# Shaping a minibinder for a folate pathway enzyme

The target is 2-amino-4-hydroxy-6-hydroxymethyldihydropteridine pyrophosphokinase from Pseudomonadota: MTETLLAAIGIGANLDGPARQVRNALAALNAMPYSRLIAASSLYGNPPMGPSDQPDYINAVALVETRLRANSLLTELQTVEFRQGRRRGGLRWGARTVDLDLLCYGTHVINTARLTVPHPGIGERAFVVLPLREIAPALEIPGLGPVAQLAARFDASTLVPVDGR

The starting design is a 90-residue minibinder: QEFPEPEMSEEEYEEKARLFEELYEQFKENLEASGNKNYKEILKQFFKLMDANGIDLNESKEELEEEFKEMEEDDGSDPRSVMFYYFIYN

Modelled complex:
């Protein structure tokens, strides 16, 4: 029996109503077995870079309390990606409308062929660190330190909150 | 909206999840050895493994076969999440 711990999940979407896809993924995270959603950041969009006035993709992070082993949690995240991308009976493999990344799994450091935790991209991604600061500024990331300190390295103007209501 | 509860205990879930991990690695090795051209045969082996573990997919077999047909056309896709879903939740 696995002890309860806190996992941080990165969420991104860029297809078929990205904000709706992120909100749907948050609900799905709360429905995973032996898990519950504790906190979710605001939704953040990239500033427009092309002719579109709307963000190309939306990011958020979530904190999930879970009793699942890390491999089981990863597979459940992948199952959410699969199910959320499903359209009628014709769903294609690997076709998904949301990406879910396991960022942290308690204080564990895991380096296997299947799973690297803390996620190797955390320290370089404003779209992970800034939303994570919103909900967990004191969280210690093994090898990187507290989120608040890490976030100070990023320019917050690179992300725009999507309607905070 | 109420979230569904698993029909099995937490210990049973983790035992099945560990079994899936082992079987999926064997499936990947067989897929690599076959050259990725016999997904239909690999799927039949998956059905046999699920039957041996008490998992009945009768209602979902056609849907999973259709998904594997699309895999052959979209070469390189990883079927882990699809197989896990039917292994655990069906």
């Amino acid at each position: 029996m696995t002890e309860t711990l806190l996992a941080a999940i990165g969420i991104g979407a860029n297809l078929d109503g990205p904000a709706r896809q992120v909100r749907n993924a948050l609900a799905a995270l709360n429905a995973m077995p032996y898990s519950r959603l504790i906190a979710a950041s605001s939704l953040y969009g990239n500033p427009p870079m092309g002719p579109s006035d709307q963000p190309d993709y939306i990011n958020a992070v979530a904190l999930v309390e879970t009793r699942l082993r890390a491999n089981s949690l990863l597979t459940e995240l992948q199952t959410v990606e699969f199910r959320q991308g499903r359209r009628r009976g014709g769903l294609r493999w690997g076709a998904r409308t949301v990406d879910l990344d396991l960022l942290c799994y308690g204080t564990h450091v895991i380096n296997t062929a299947r799973l690297t935790v803390p996620h190797p991209g955390i320290g370089e991604r404003a779209f992970v660190v800034l939303p994570l600061r919103e909900i967990a500024p004191a969280l210690e990331i093994p090898g990187l330190g507290p989120v608040a300190q890490l976030a100070a390295r990023f320019d917050a103007s690179t992300l725009v909150p999507v309607d905070g209501r | 909206q109420e979230f569904p509860e698993p029909e099995m205990s937490e210990e049973e879930y983790e035992e099945k999840a560990r079994l899936f991990e082992e079987l999926y690695e064997q499936f990947k090795e067989n897929l690599e050895a076959s050259g990725n051209k016999n997904y239909k045969e690999i799927l039949k082996q998956f059905f046999k493994l699920m039957d041996a573990n008490g998992i009945d997919l009768n209602e979902s077999k056609e849907e999973l076969e259709e998904e594997f047909k699309e895999m052959e056309e979209d070469d390189g896709s990883d079927p882990r999440s699809v197989m896990f879903y039917y292994f655990i939740y069906n």

The site on the target includes a loop and strand running from P33 to R36, a stretch carrying the positively charged R67 and R69, and a helix presenting T75, E76, T79 and F82. Another loop supplies the aromatic W93.

All structures and binding effects here are computational estimates, and none has been tested at the bench. Each mutant is built on the current lead, the best design so far, and substitutions are always in the binder.

## 1. E67A and M71L

Problem: What do two aliphatic replacements do in binder helix 3?

Solution: E67A with M71L is predicted to be neutral, so the starting design stays. That design has no reliable placement on the target. In the mutant, A67 rests against target W93 and L71 finds no consistent partner, which brings no evident advantage.

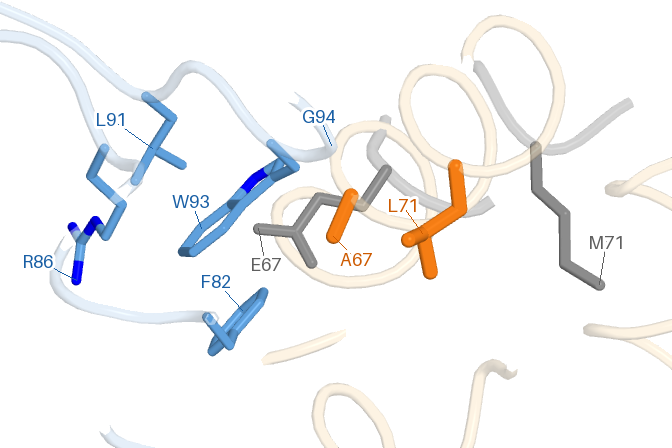
E67A and M71L near target F82, R86 and W93, with old side chains in gray, new ones in orange and target residues in blue. Here and below, any dashes link polar atoms that lie close in one sampled model; the text follows the consensus of the predictions, so the two can differ.

## 2. E5K and F84W

Problem: How does a charge reversal in the opening loop combine with a larger ring in helix 4?

Solution: E5K with F84W outperforms the start in silico and becomes the current lead. W84 lies against target T75 and hydrogen-bonds to target E76, while K5 makes no lasting contact. Tryptophan has a ring NH that phenylalanine lacks, making it the likelier contributor, though the substitutions are not tested separately.

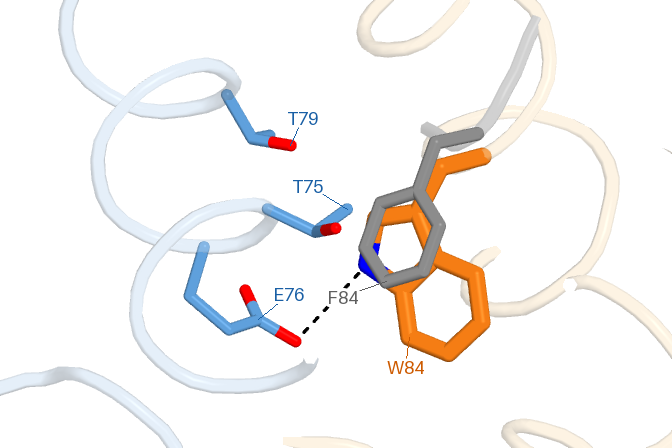
F84W beside target T75, E76 and T79.

## 3. W84R

Problem: What happens with a positive charge facing target E76?

Solution: W84R is predicted to diminish binding, and W84 stays. Where tryptophan engages target T75 and E76, the arginine mutant cannot be placed with confidence. Arginine could in principle pair with glutamate, so the result suggests that the broad, rigid ring matters here.

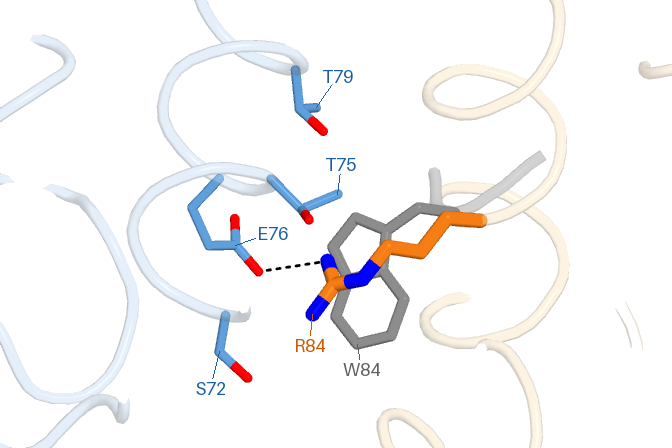
W84R with target S72, T75, E76 and T79.

## 4. F3L and R18L

Problem: How do leucines fare in the opening loop and helix 1?

Solution: F3L with R18L is predicted to be beneficial, and both carry forward. L3 reaches target T79 and R83, where F3 had no stable partner. L18 settles against target R69, which R18 only grazed, although binder Y89 loses contact with target E76. Added nonpolar contact and relief of arginine-arginine repulsion are both plausible causes.

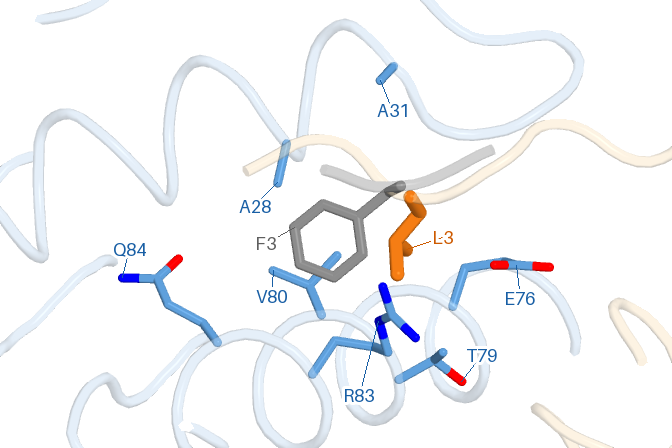
F3L near target A31, T79, V80 and R83.

## 5. P4S and K28E

Problem: What follows from replacing a loop proline and reversing a charge in helix 1?

Solution: P4S with K28E is predicted to boost binding, making this mutant the current lead. Neither position holds a contact with the target before or after. Elsewhere, binder M71 meets target W93, and binder Y89 regains target E76. The effect may be indirect, since local contacts do not explain it.

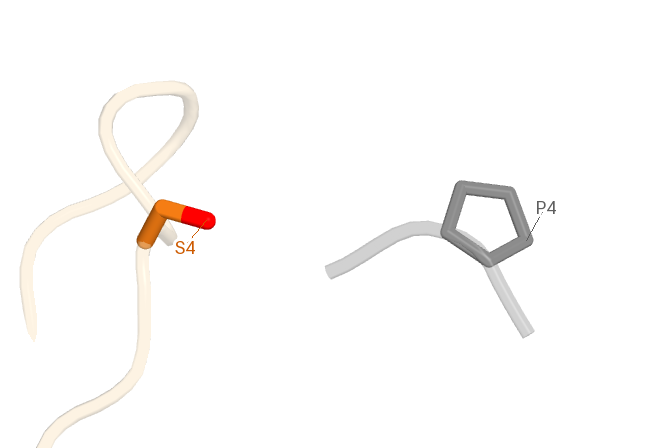
P4S, with the old binder overlaid on the new pose and no target residue near enough to draw.

## 6. E70S and Y86E

Problem: What if helix 3 loses a glutamate and helix 4 gains one?

Solution: E70S with Y86E is predicted to be strongly deleterious and is dropped. In the current lead, E70 leans on target W93 and Y86 brushes target R86, whereas the mutant has no dependable binding pose. Lost packing or a disturbed binder fold could be responsible, and neither substitution can be singled out.

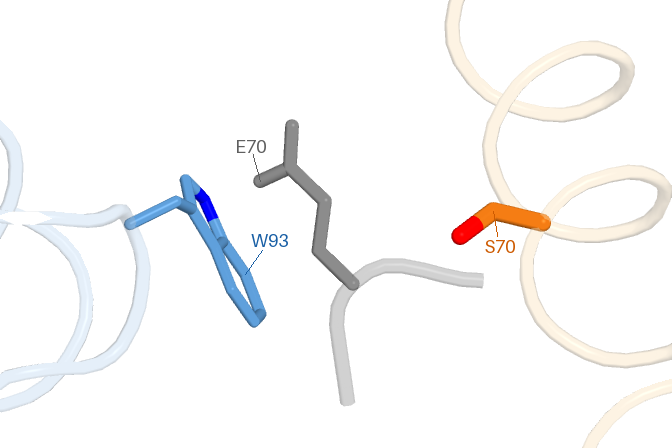
E70S near target W93, with the mutant overlaid on the earlier design's pose.

## 7. M71Y

Problem: Does an aromatic ring suit position 71?

Solution: M71Y outperforms the current lead in silico and is kept. Both side chains contact target W93, but tyrosine's flat ring may fit the indole better than flexible methionine does. The gain comes even as binder Y85 loses touch with target F82.

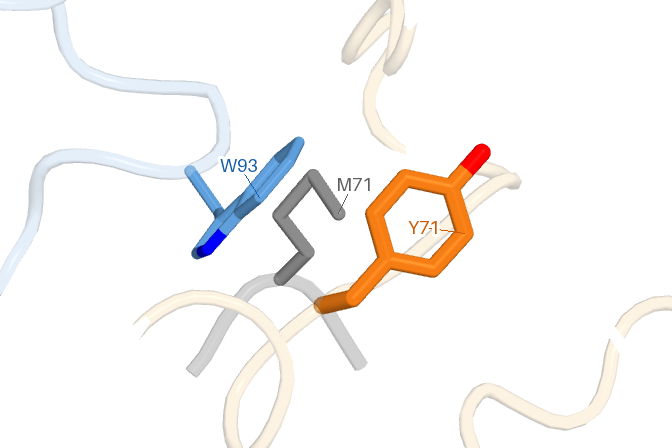
M71Y beside target W93.

## 8. L3F and S81A

Problem: What comes of restoring F3 while removing a hydroxyl from helix 4?

Solution: L3F with S81A is predicted to boost binding, and both are retained. By now L3 has no regular partner, and F3 only skims target R83. A81 keeps serine's contact with target Q78 and adds target T79, which also gains binder W84 and loses binder Y85. Alanine favors helices and may suit threonine's methyl group, but its share of the gain is unknown.

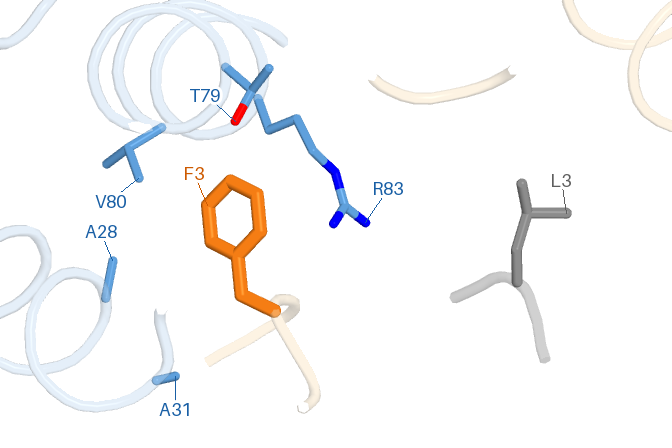
L3F near target A31, T79 and R83, with the old binder overlaid on the new pose.

## 9. P6V and W84H

Problem: How do a loop valine and a smaller ring at position 84 perform?

Solution: P6V with W84H underperforms in silico, leaving the current lead in place. V6 touches target P33 and Y34 just as proline does. H84 keeps target T75 and the hydrogen bond to target E76, but loses target S72 and T79. Target T79 also trades binder A81 for Y85. The hydrogen bond alone seems insufficient, although P6V may contribute to the decline.

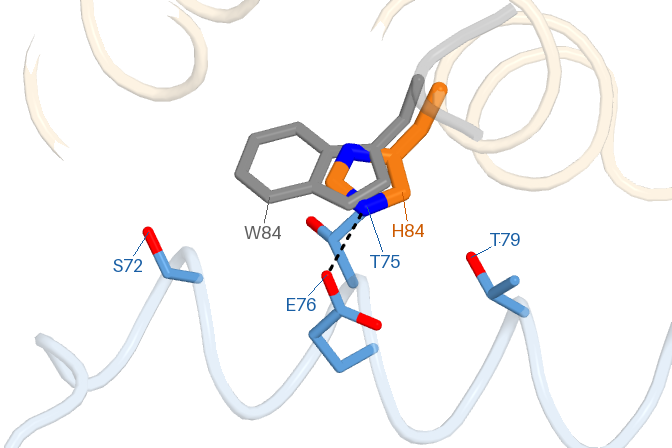
W84H with target S72, T75, E76 and T79.

## 10. E10K

Problem: What does a charge reversal early in helix 1 do?

Solution: E10K is predicted to diminish binding sharply and is discarded. K10 preserves the contacts with target M1 and Y34, but replaces a salt bridge to target R67 with neighboring positive charges. The binder shifts, breaking its E14 salt bridge to target R69, its F68 contact with target W93 and its S77 hydrogen bond to target G94. Repulsion is the likely trigger.

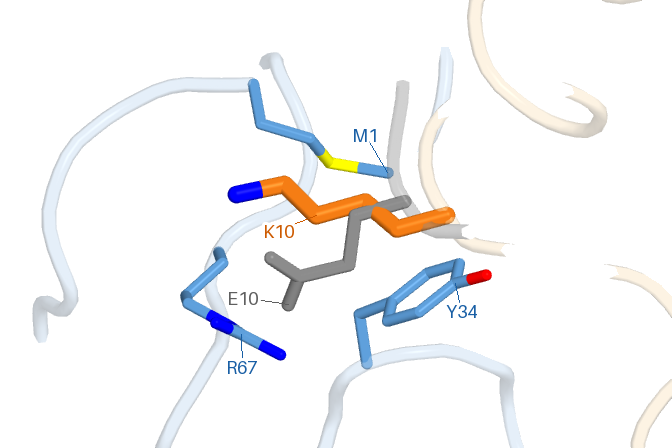
E10K beside target M1, Y34 and R67.

## 11. Y13I

Problem: How does a branched aliphatic side chain compare with tyrosine at position 13?

Solution: Y13I underperforms by a wide margin in silico, so tyrosine stays. Y13 nestles against target P33, Y34 and L68 while hydrogen-bonding to target E76. With isoleucine, no convincing pose emerges. Shorter and lacking a hydroxyl, it probably cannot bridge these parts of the site.

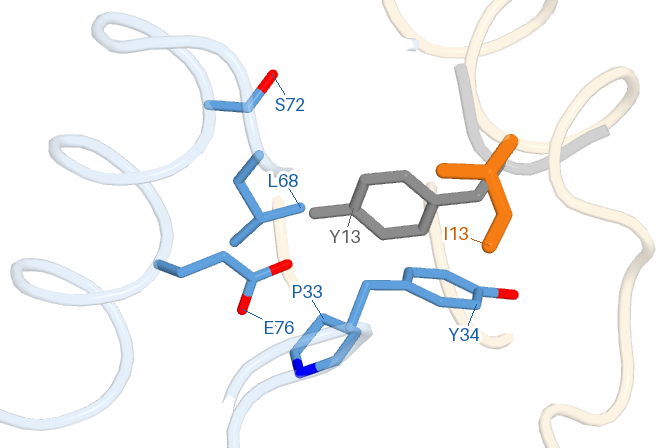
Y13I among target P33, Y34, L68 and E76, with the mutant overlaid on the earlier design's pose.

## 12. E10S

Problem: What about a small, uncharged residue at position 10?

Solution: E10S is predicted to be neutral, and the current lead keeps E10. Serine gives up target M1 and R67 but retains the packing and backbone hydrogen bond with target Y34. Meanwhile, binder Q1, F3 and S4 gain contacts with target R36, T4 and S35, respectively, which may compensate. Read alongside E10K, this suggests that avoiding positive charge matters more than keeping the salt bridge.

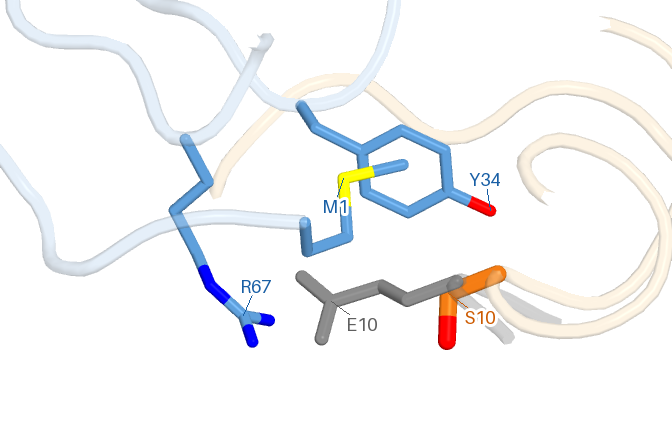
E10S beside target M1, Y34 and R67.

## 13. E67I and E70K

Problem: What happens when helix 3 gives up two glutamates?

Solution: E67I with E70K is predicted to be beneficial and becomes the current lead. I67 sits against target W93, replacing E67's backbone hydrogen bond to that residue and its salt bridge with target R86. Position 70 only grazes target W93 either way.

Binder Q1 and R80 gain hydrogen bonds to target R36 and T75, respectively. Binder F68 and Y71 leave target W93, and binder S77 releases target G94. Isoleucine plausibly suits the indole, but so much rearranges that the cause is uncertain.

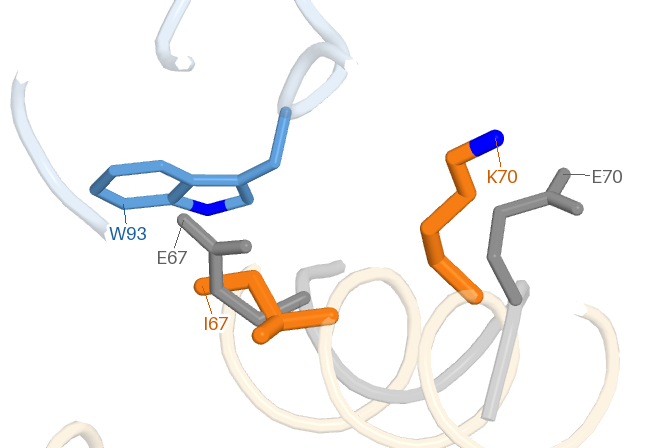
E67I and E70K near target W93, with the old binder overlaid on the new pose.

## 14. E2D and P6W

Problem: How does the opening loop respond to a shorter acid and a bulky ring?

Solution: E2D with P6W roughly matches the current lead in silico and is not adopted. Position 2 swaps a glancing contact with target R36 for one with target A31, and W6 meets the same target P33 and Y34 as proline. Binder S9 gains a backbone hydrogen bond to target Y34, perhaps offsetting contacts lost by binder Q1 and S4.

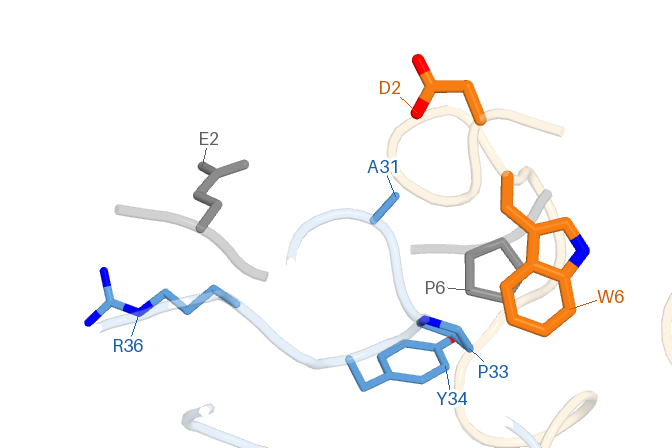
P6W and E2D near target A31, P33, Y34 and R36.

## 15. E28R and I67H

Problem: What do an arginine in helix 1 and a histidine in helix 3 bring?

Solution: E28R with I67H is predicted to be strongly deleterious, and neither is kept. H67 loses isoleucine's contact with target W93 and only brushes target R92, while position 28 still has no consistent partner. Hydrogen bonds from binder Q1, M8 and R80 also disappear. Lost nonpolar packing is a reasonable explanation, but added positive charge could also be unwelcome at this arginine-rich site.

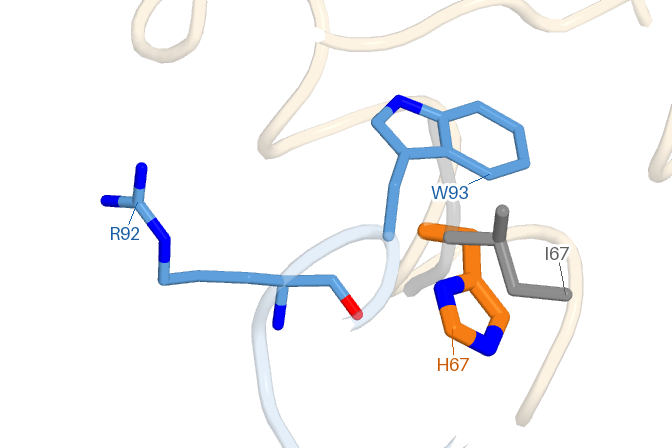
I67H beside target R92 and W93.

## The final design

The best design is mutant 13, which far outperforms the start in silico and has a confidently modeled interface. It carries P4S, E5K, R18L, K28E, E67I, E70K, M71Y, S81A and F84W.

Its sequence is: QEFSKPEMSEEEYEEKALLFEELYEQFEENLEASGNKNYKEILKQFFKLMDANGIDLNESKEELEEIFKKYEEDDGSDPRAVMWYYFIYN

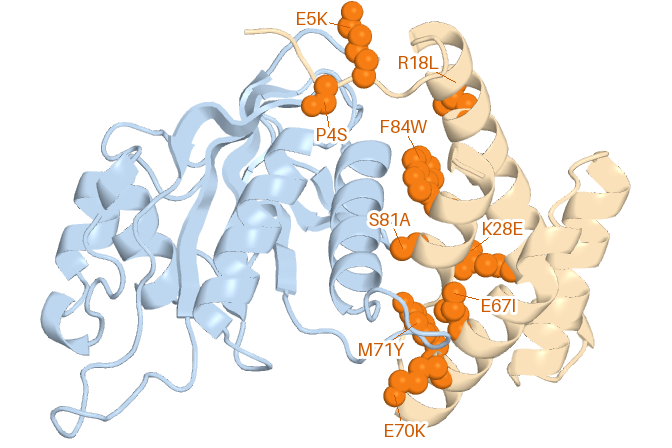
The whole final complex, with the target in pale blue, the binder in pale orange and side chains that differ from the start as orange spheres.

## What this target wants

The predictions favor large aromatics that can hydrogen-bond to target E76. Binder Y13 and W84 both do so while covering neighboring surface, and single substitutions support the importance of each. Nearby, a small A81 fits against target Q78 and T79.

Facing target R67 and R69, the models favor acidic or uncharged side chains: binder E10, E14 and E21 form salt bridges, and L18 adds nonpolar contact. Target W93 appears to suit a hydrophobic partner such as I67, although the evidence for I67, L18 and A81 comes from paired substitutions. The binder's opening loop follows target P33 to R36, partly through backbone hydrogen bonds, and extra bulk at position 6 shows no clear benefit.

The predictions argue against positive charge at binder position 10, against giving up the ring at 13 or the tryptophan at 84, and against the pairs E70S with Y86E and E28R with I67H.